A tyrosine at the end of a β-strand is the landmark of this site on a bacterial TIGR00725 family protein. Around it lie hydrophobic strand residues, polar loops and charged helical positions. All structures and outcomes described here are computed predictions, and none has been measured.

Target sequence: MTPIHKLKIGVMGSASGPQISDPHARAMAKKLGEEIGKRGHIFINGACPGLPHDALLAAKAAGAFTVGISPAFSEYEHVNEYKSPLDNDMLIYTGQGFMERDVVNIRSSDGVIFISGGIGTLNELTIAYDEGRPMGILTGTGGISSAIRHVITDLCLRAIPPNMVFDDDPAKLLDKLEVAIHKFPLPIHEDGRIIDKPEGRRDVPTNLGEKNPG

Starting minibinder, 69 residues: GRPPGQVNVYVVPIGPDERLARFEQRNPNEETLDLARDFLRALLPDYREVDAYREGDDVVFVLRRRDPR

Backbone model:
Amino acid sequence: MTPIHKLKIGVMGSASGPQISDPHARAMAKKLGEEIGKRGHIFINGACPGLPHDALLAAKAAGAFTVGISPAFSEYEHVNEYKSPLDNDMLIYTGQGFMERDVVNIRSSDGVIFISGGIGTLNELTIAYDEGRPMGILTGTGGISSAIRHVITDLCLRAIPPNMVFDDDPAKLLDKLEVAIHKFPLPIHEDGRIIDKPEGRRDVPTNLGEKNPG
Amino acid sequence: GRPPGQVNVYVVPIGPDERLARFEQRNPNEETLDLARDFLRALLPDYREVDAYREGDDVVFVLRRRDPR
């Protein structure tokens, strides 16, 4: 039966610019969407055009239930202001705009996959990294996805967390991501320690009022 | 147009501490309602569902901001 082991897989990437016309990036987006659907997962995207839309259509064709998280308040705004497609099976109109909607997409997903991407995709990657969420990078698709390892390790001088996986093959990437989701069911720091956040520490503020916090 | 049977969820502020989440689908099933609840929890982590009712064909969730901790 469908949902007991069904995952929610978010797909983010180039929604404009030259990469959305690149035949290889498009083929990889389509293959990724197809794999998500064939595995019985729920497909999530930002209800946007471009590579995430290519993945959406392939996921639908493969039988996935598809959810779009719109920055708009309404269908009219979605179509007319954000120039966005209506092809998702479920559309959630958050009214939060692009930036704040990205947080919802990431937090709603069991794991998030990035394809190509520009500055908006880098923003989404940064949120997922900082929140310690499982993520997959579909390499070989150009854009920020091709550079993010270098950015994290060589420019930011931070580690690649153990729940951040890389592959240029969509099926292998999904295999790795599913393993990472299972192995790290809670958000983690880049060294693999569980992030000590609200449920465990909400009612015990540690540094409020201290003059020399550690 | 819309795909046949598309589910639309609209989140509308109705006060400083309250939101309505309107689930627009004719004859929704429990699986899609539960999925919508999951997304609402992610969207509004500071809110809790305090009521749910039908209004015509729609299902409406009433969400209220949790007390600060």
């Amino acid at each position: 039966m469908t949902p007991i082991h069904k995952l929610k897989i978010g797909v983010m990437g180039s929604a404009s610019g030259p990469q959305i016309s690149d035949p290889h990036a498009r083929a990889m987006a389509k293959k990724l969407g197809e794999e998500i659907g064939k595995r019985g997962h729920i497909f999530i995207n930002g209800a946007c055009p471009g590579l995430p839309h290519d993945a959406l259509l392939a996921a639908k064709a493969a039988g996935a239930f598809t959810v779009g998280i719109s920055p708009a308040f309404s269908e009219y705004e979605h179509v007319n202001e954000y120039k966005s497609p209506l092809d998702n099976d479920m559309l959630i109109y958050t009214g939060q705009g692009f930036m704040e909607r990205d947080v919802v997409n990431i937090r709603s997903s069991d794991g998030v996959i990035f394809i190509s991407g520009g500055i908006g995709t880098l923003n989404e990657l940064t949120i997922a990294y900082d929140e310690g969420r499982p993520m997959g990078i579909l390499t070989g698709t150009g854009g920020i996805s091709s550079a993010i390892r270098h950015v994290i390790t060589d420019l930011c001088l931070r580690a690649i967390p153990p729940n951040m996986v890389f592959d240029d093959d969509p099926a292998k990437l999904l295999d790795k991501l599913e393993v990472a989701i299972h192995k790290f069911p809670l958000p983690i720091h880049e060294d693999g320690r569980i992030i000590d956040k609200p449920e465990g520490r909400r009612d015990v503020p540690t540094n409020l009022g201290e003059k020399n916090p550690g | 147009g819309r795909p046949p049977g598309q589910v639309n969820v609209y989140v509308v502020p109705i006060g400083p501490d309250e939101r309505l989440a309107r689930f627009e689908q004719r004859n929704p099933n429990e699986e899609t309602l539960d999925l919508a609840r999951d997304f609402l929890r992610a969207l509004l982590p500071d809110y809790r569902e305090v009521d749910a009712y039908r209004e015509g064909d729609d299902v409406v969730f009433v969400l209220r901001r949790r007390d600060p901790r």

The binder's first strand pairs with the target's backbone from Asp89 to that tyrosine, Tyr93, while its first helix covers the neighbouring hydrophobic surface. Each variant is compared with the parent sequence, the best design so far, and its mutations are discarded unless stated otherwise.

Problem: What happens when the binder takes Gln6 to Ile in its opening loop and Val9 to Ile in its first strand?

Solution: The variant ranks far lower. Gln6 hydrogen-bonds to the backbone of target Leu86 and Asn88, which an isoleucine side chain cannot do. Ile9 still meets target Ile92 but loses valine's backbone bonds to Leu91 and Tyr93. The binder shifts, and its Arg2 loses a salt bridge to target Glu75. Either mutation could be responsible.

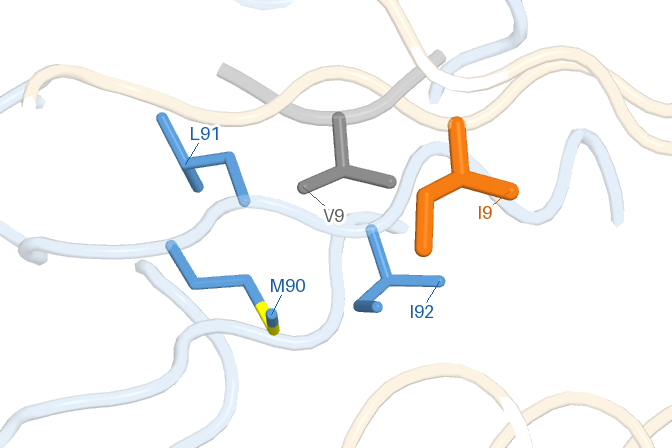
Val9 to Ile beside target Met90, Leu91 and Ile92, with the old side chain gray, the new one orange and target residues blue. In every panel, a dashed line is a polar contact in that particular model; the text counts only contacts that most of the models share.

Problem: How does the binder's first helix respond to Glu31 to Leu with Leu35 to Arg?

Solution: The modelled interface deteriorates sharply. Position 31 has no lasting contact in either form. Leu35 rests against target Ile42 and Phe65, whereas Arg35 finds no stable partner and the binder moves. A charge probably suits this hydrophobic patch poorly, though the mutations are not separated.

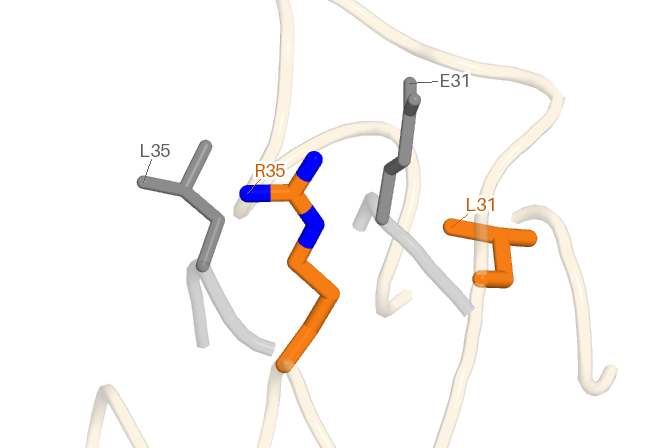
Leu35 to Arg and Glu31 to Leu, with the old binder overlaid on the new pose and no target residue near enough to draw.

Problem: What does Leu35 to Gln do on its own in that helix?

Solution: It is predicted to be strongly deleterious. Glutamine still reaches target Phe65 but gives up Ile42, and the pose changes. Together with the arginine variant, this suggests that the patch needs a nonpolar partner.

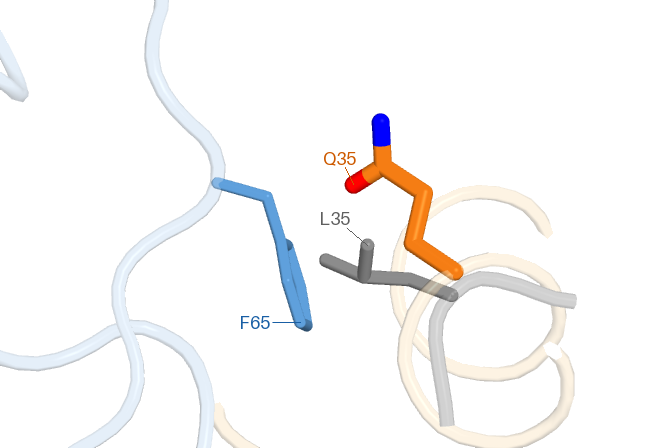
Leu35 to Gln beside target Phe65, with the old binder overlaid on the new pose.

Problem: How does Gln6 to Val fare alongside Phe23 to Tyr, in the binder's second strand?

Solution: The pair is inferior by the score. Tyr23 sits more fully against target Met90 than phenylalanine does, but Val6 only grazes the target loop to which glutamine hydrogen-bonds. The binder shifts and loses its Arg2 salt bridge. The missing amide is a plausible, though unisolated, cause.

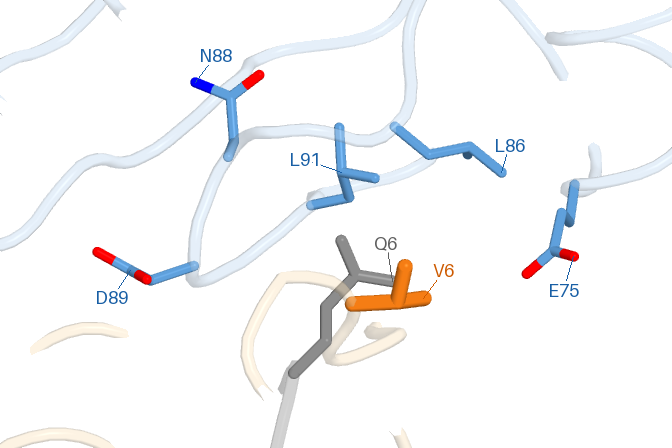
Gln6 to Val near target Glu75, Leu86, Asn88, Asp89 and Leu91.

Problem: What follows from Val7 to Thr in the binder's first strand, plus Phe39 to Leu in its helix?

Solution: This variant ranks lower. Thr7 preserves the backbone bonds to target Asp89 and Leu91 and the contact with Met90. Leu39 keeps target Val67, Ile92 and Ser108 but loses Ile44 and Ile69, so the smaller side chain appears to underfill the space the ring occupies.

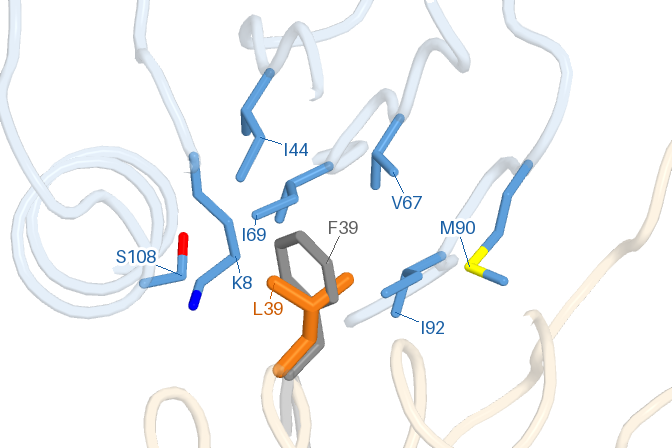
Phe39 to Leu among target residues including Ile44, Val67, Ile69, Ile92 and Ser108.

Problem: What is the effect of Asn8 to Trp in the first strand, with Arg69 to Glu at the binder's tail?

Solution: The modelled interface deteriorates. Trp8 retains target Tyr93 and adds Glu75, but the binder moves, parting its Arg2 from target Glu75 and its Pro3 from target Asp87. The tail merely trades a faint contact with target Arg202 for one with Arg201. Neither mutation can be blamed alone.

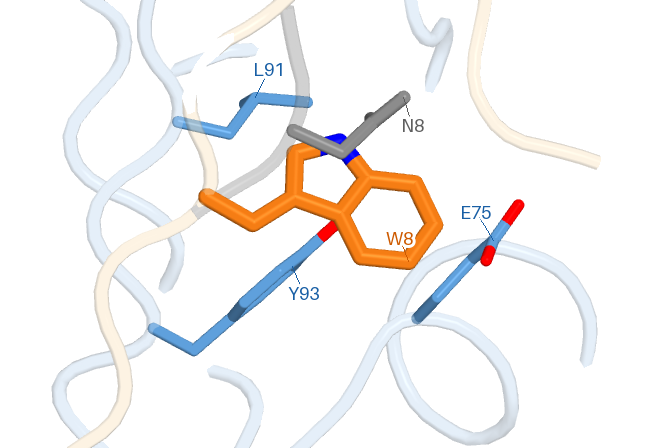
Asn8 to Trp beside target Glu75, Leu91 and Tyr93.

Problem: Where does Pro45 to Tyr, in the loop after the binder's helix, rank?

Solution: It ranks lower. Proline brushes target Arg107, and tyrosine adds only glancing contacts with Gly200 and Arg202. These contacts do not explain the result, although proline's rigidity may help shape the loop.

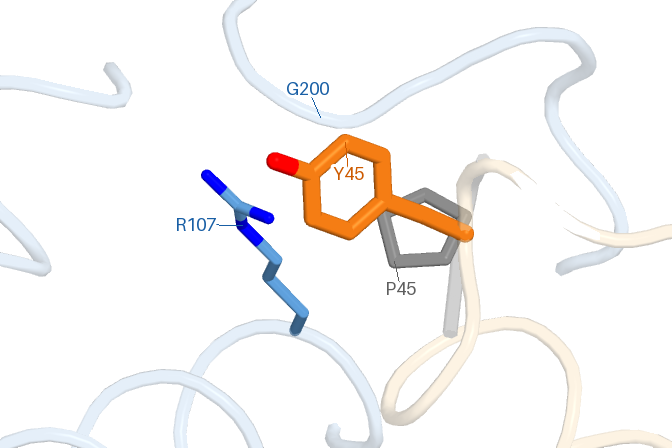
Pro45 to Tyr near target Arg107 and Gly200.

Problem: What if the binder carries only Val7 to Thr?

Solution: The mutation is predicted to be neutral. Although the pose shifts, threonine, branched like valine, keeps the backbone bonds to target Asp89 and Leu91 and still lies against Met90. This points to Phe39 to Leu as the likely cost in the earlier pair.

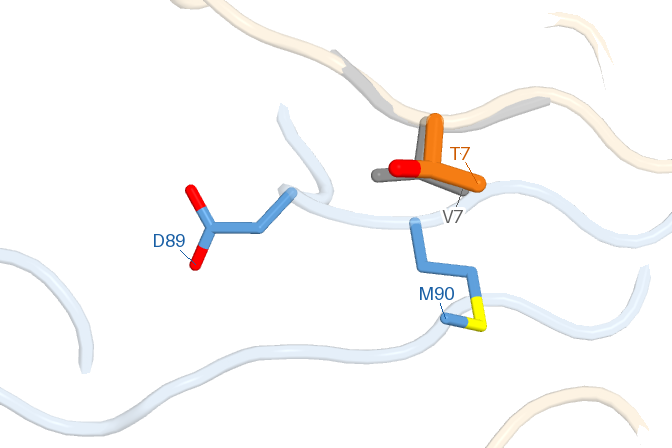
Val7 to Thr beside target Asp89 and Met90.

Problem: How does the binder's strand take Asn8 to Tyr?

Solution: By the score, the variant is far inferior. Tyr8 adds target Leu91 to the existing Tyr93 contact, but binder Pro3 loses target Asp87 and binder Ala42 loses target Ser108. As with tryptophan, a large ring here may gain local contact while disturbing the fit elsewhere.

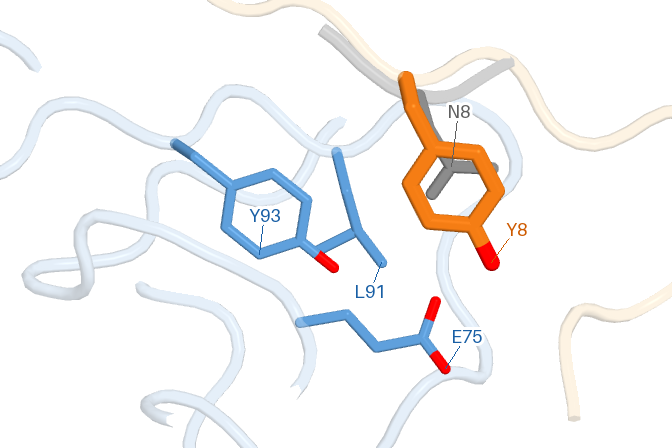
Asn8 to Tyr beside target Glu75, Leu91 and Tyr93.

Problem: What comes of Val9 to Trp, at the next position in the binder?

Solution: The variant ranks far lower. Valine lies against target Ile92 while its backbone bonds to Leu91 and Tyr93. With tryptophan, the binder cannot be placed reliably. The indole is probably too bulky to let the strands pair.

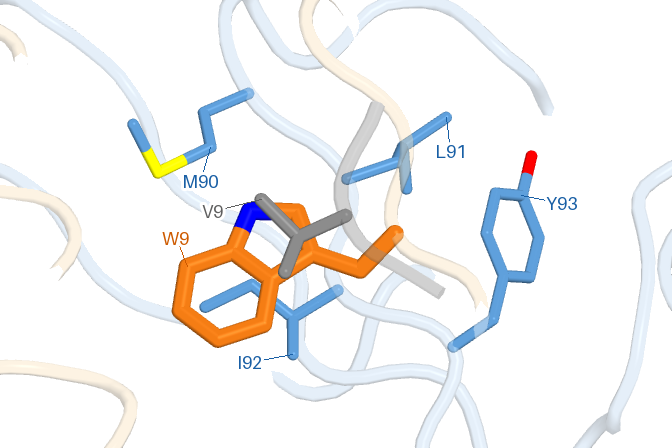
Val9 to Trp, overlaid on the earlier design's pose, beside target Met90, Leu91, Ile92 and Tyr93.

Problem: And what of Val9 to Asn in the binder?

Solution: This is predicted to be strongly deleterious, and again no dependable pose emerges. Asparagine is close to valine in size, so bulk cannot be the only constraint. Its polar amide is probably a poor match for target Ile92, and it generally favors strands less than valine does.

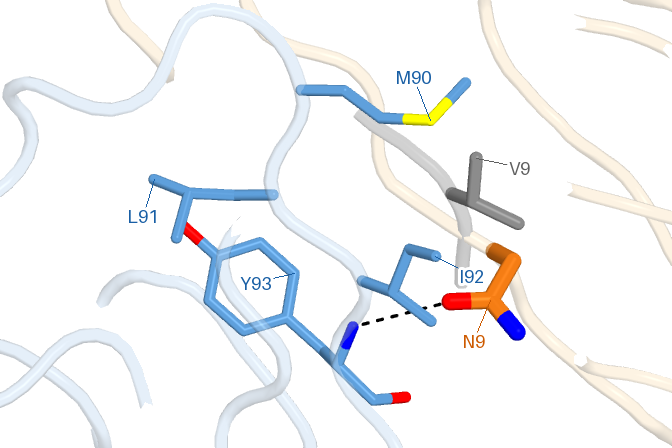
Val9 to Asn with target Met90, Leu91, Ile92 and Tyr93.

Problem: Further along the binder's strand, what does Val11 to Leu do?

Solution: The modelled interface deteriorates. Valine's backbone bond to target Tyr93 gives way to light contacts with Tyr93 and Thr94, and binder Asp38 loses its salt bridge to target Lys8. Valine's β-branching may help hold this end of the strand in line.

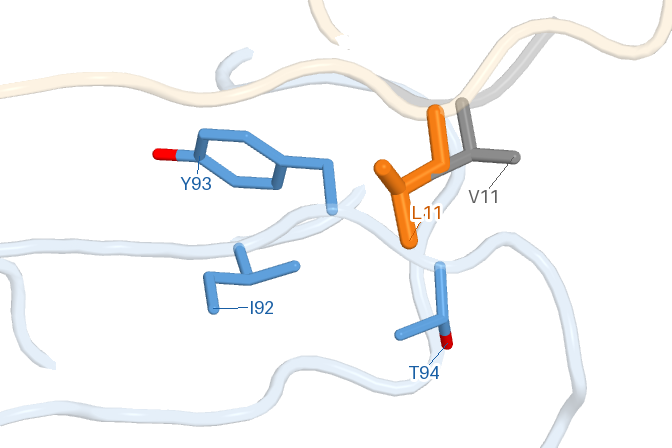
Val11 to Leu beside target Ile92, Tyr93 and Thr94.

Problem: How does the binder fare with Val9 to Ser?

Solution: It ranks far lower. Serine only skims target Leu91 and Tyr93, without the backbone bonds or the Ile92 contact. The binder shifts and its Gln6 loses its hydrogen bonds. Binder Glu49 gains a bond to target Thr206, but binder Arg66 approaches the like charge of target Arg201. Serine seems too small and polar to anchor the strand.

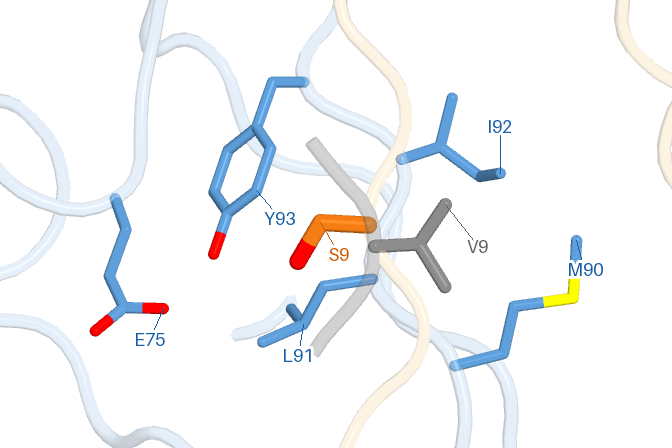
Val9 to Ser near target Glu75, Met90, Leu91, Ile92 and Tyr93.

Problem: What results from Val7 to Ala in the binder's strand, with Ala42 to Val in its helix?

Solution: The modelled interface improves, and both mutations enter the parent sequence. Ala7 keeps the backbone bonds and the contact with target Met90. Val42 retains target Arg107 and exchanges Ser108 for Val104, a suitably nonpolar partner. As the pose adjusts, binder Phe39 also reaches Met90. Redistributing bulk may seat the helix better, but neither mutation can take sole credit. The binder's Arg2 salt bridge and its Pro3 contact with target Asp87 both disappear, so neither seems essential.

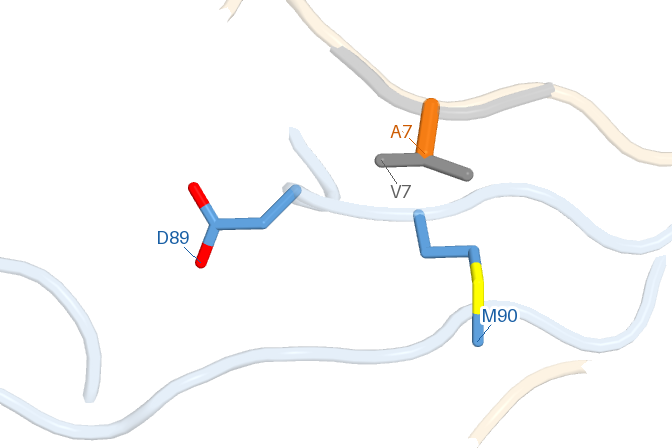
Val7 to Ala beside target Asp89 and Met90.

Problem: On this parent sequence, what does Pro3 to Ile do in the binder's opening loop?

Solution: It is predicted to be beneficial and is carried forward. Proline now has no persistent contact, whereas isoleucine lightly meets target Lys60, Asp87 and Asn88. Binder Val9 also gains contact with target Met90. Such modest changes explain the gain only partly, and a more flexible loop may let the strand settle.

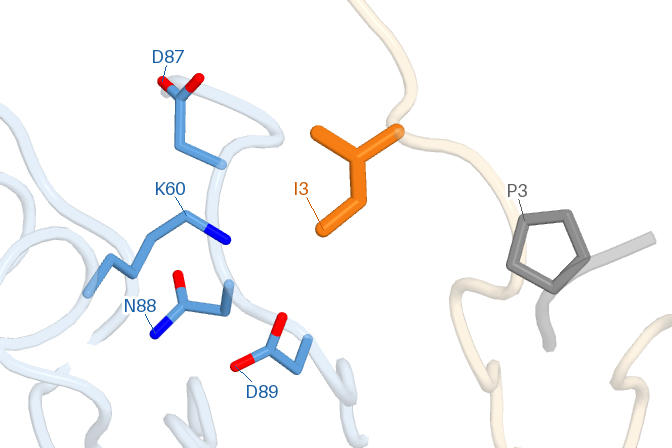
Pro3 to Ile near target Lys60, Asp87, Asn88 and Asp89, with the old binder overlaid on the new pose.

The best design overall combines Pro3 to Ile, Val7 to Ala and Ala42 to Val. It ranks far higher than the start, and its interface is predicted with confidence.

Final sequence: GRIPGQANVYVVPIGPDERLARFEQRNPNEETLDLARDFLRVLLPDYREVDAYREGDDVVFVLRRRDPR

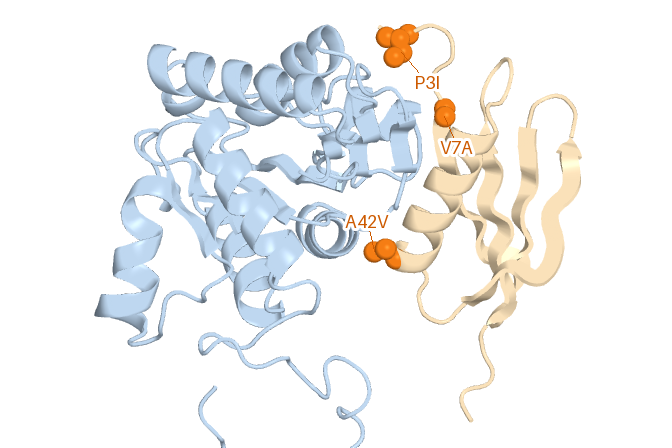
The final complex, with the target pale blue, the binder pale orange and side chains that differ from the start as orange spheres.

Against this target, the predictions favor a paired strand beside a hydrophobic helix face. Binder positions 7 and 9 supply backbone bonds to target Asp89, Leu91 and Tyr93. Position 7 accepts several small side chains, while position 9 prefers compact, nonpolar valine against target Met90 and Ile92. Binder Gln6 offers an amide to the target's loop backbone, and binder Asn8 and Tyr10 lie against target Tyr93. Isoleucine is favored over proline at binder position 3.

On the helix, the predictions favor Leu35 against target Ile42 and Phe65, aromatic Phe39 across the hydrophobic strands, and Val42 (tested only with Ala7) and Leu43 near target Val104. Binder Asp38 complements the charge of target Lys8. The changes to avoid in the binder are polar residues at 9 or 35, large rings at 8 or 9, leucine at 11, tyrosine at 45, and probably a smaller side chain at 39 or loss of the amide at 6.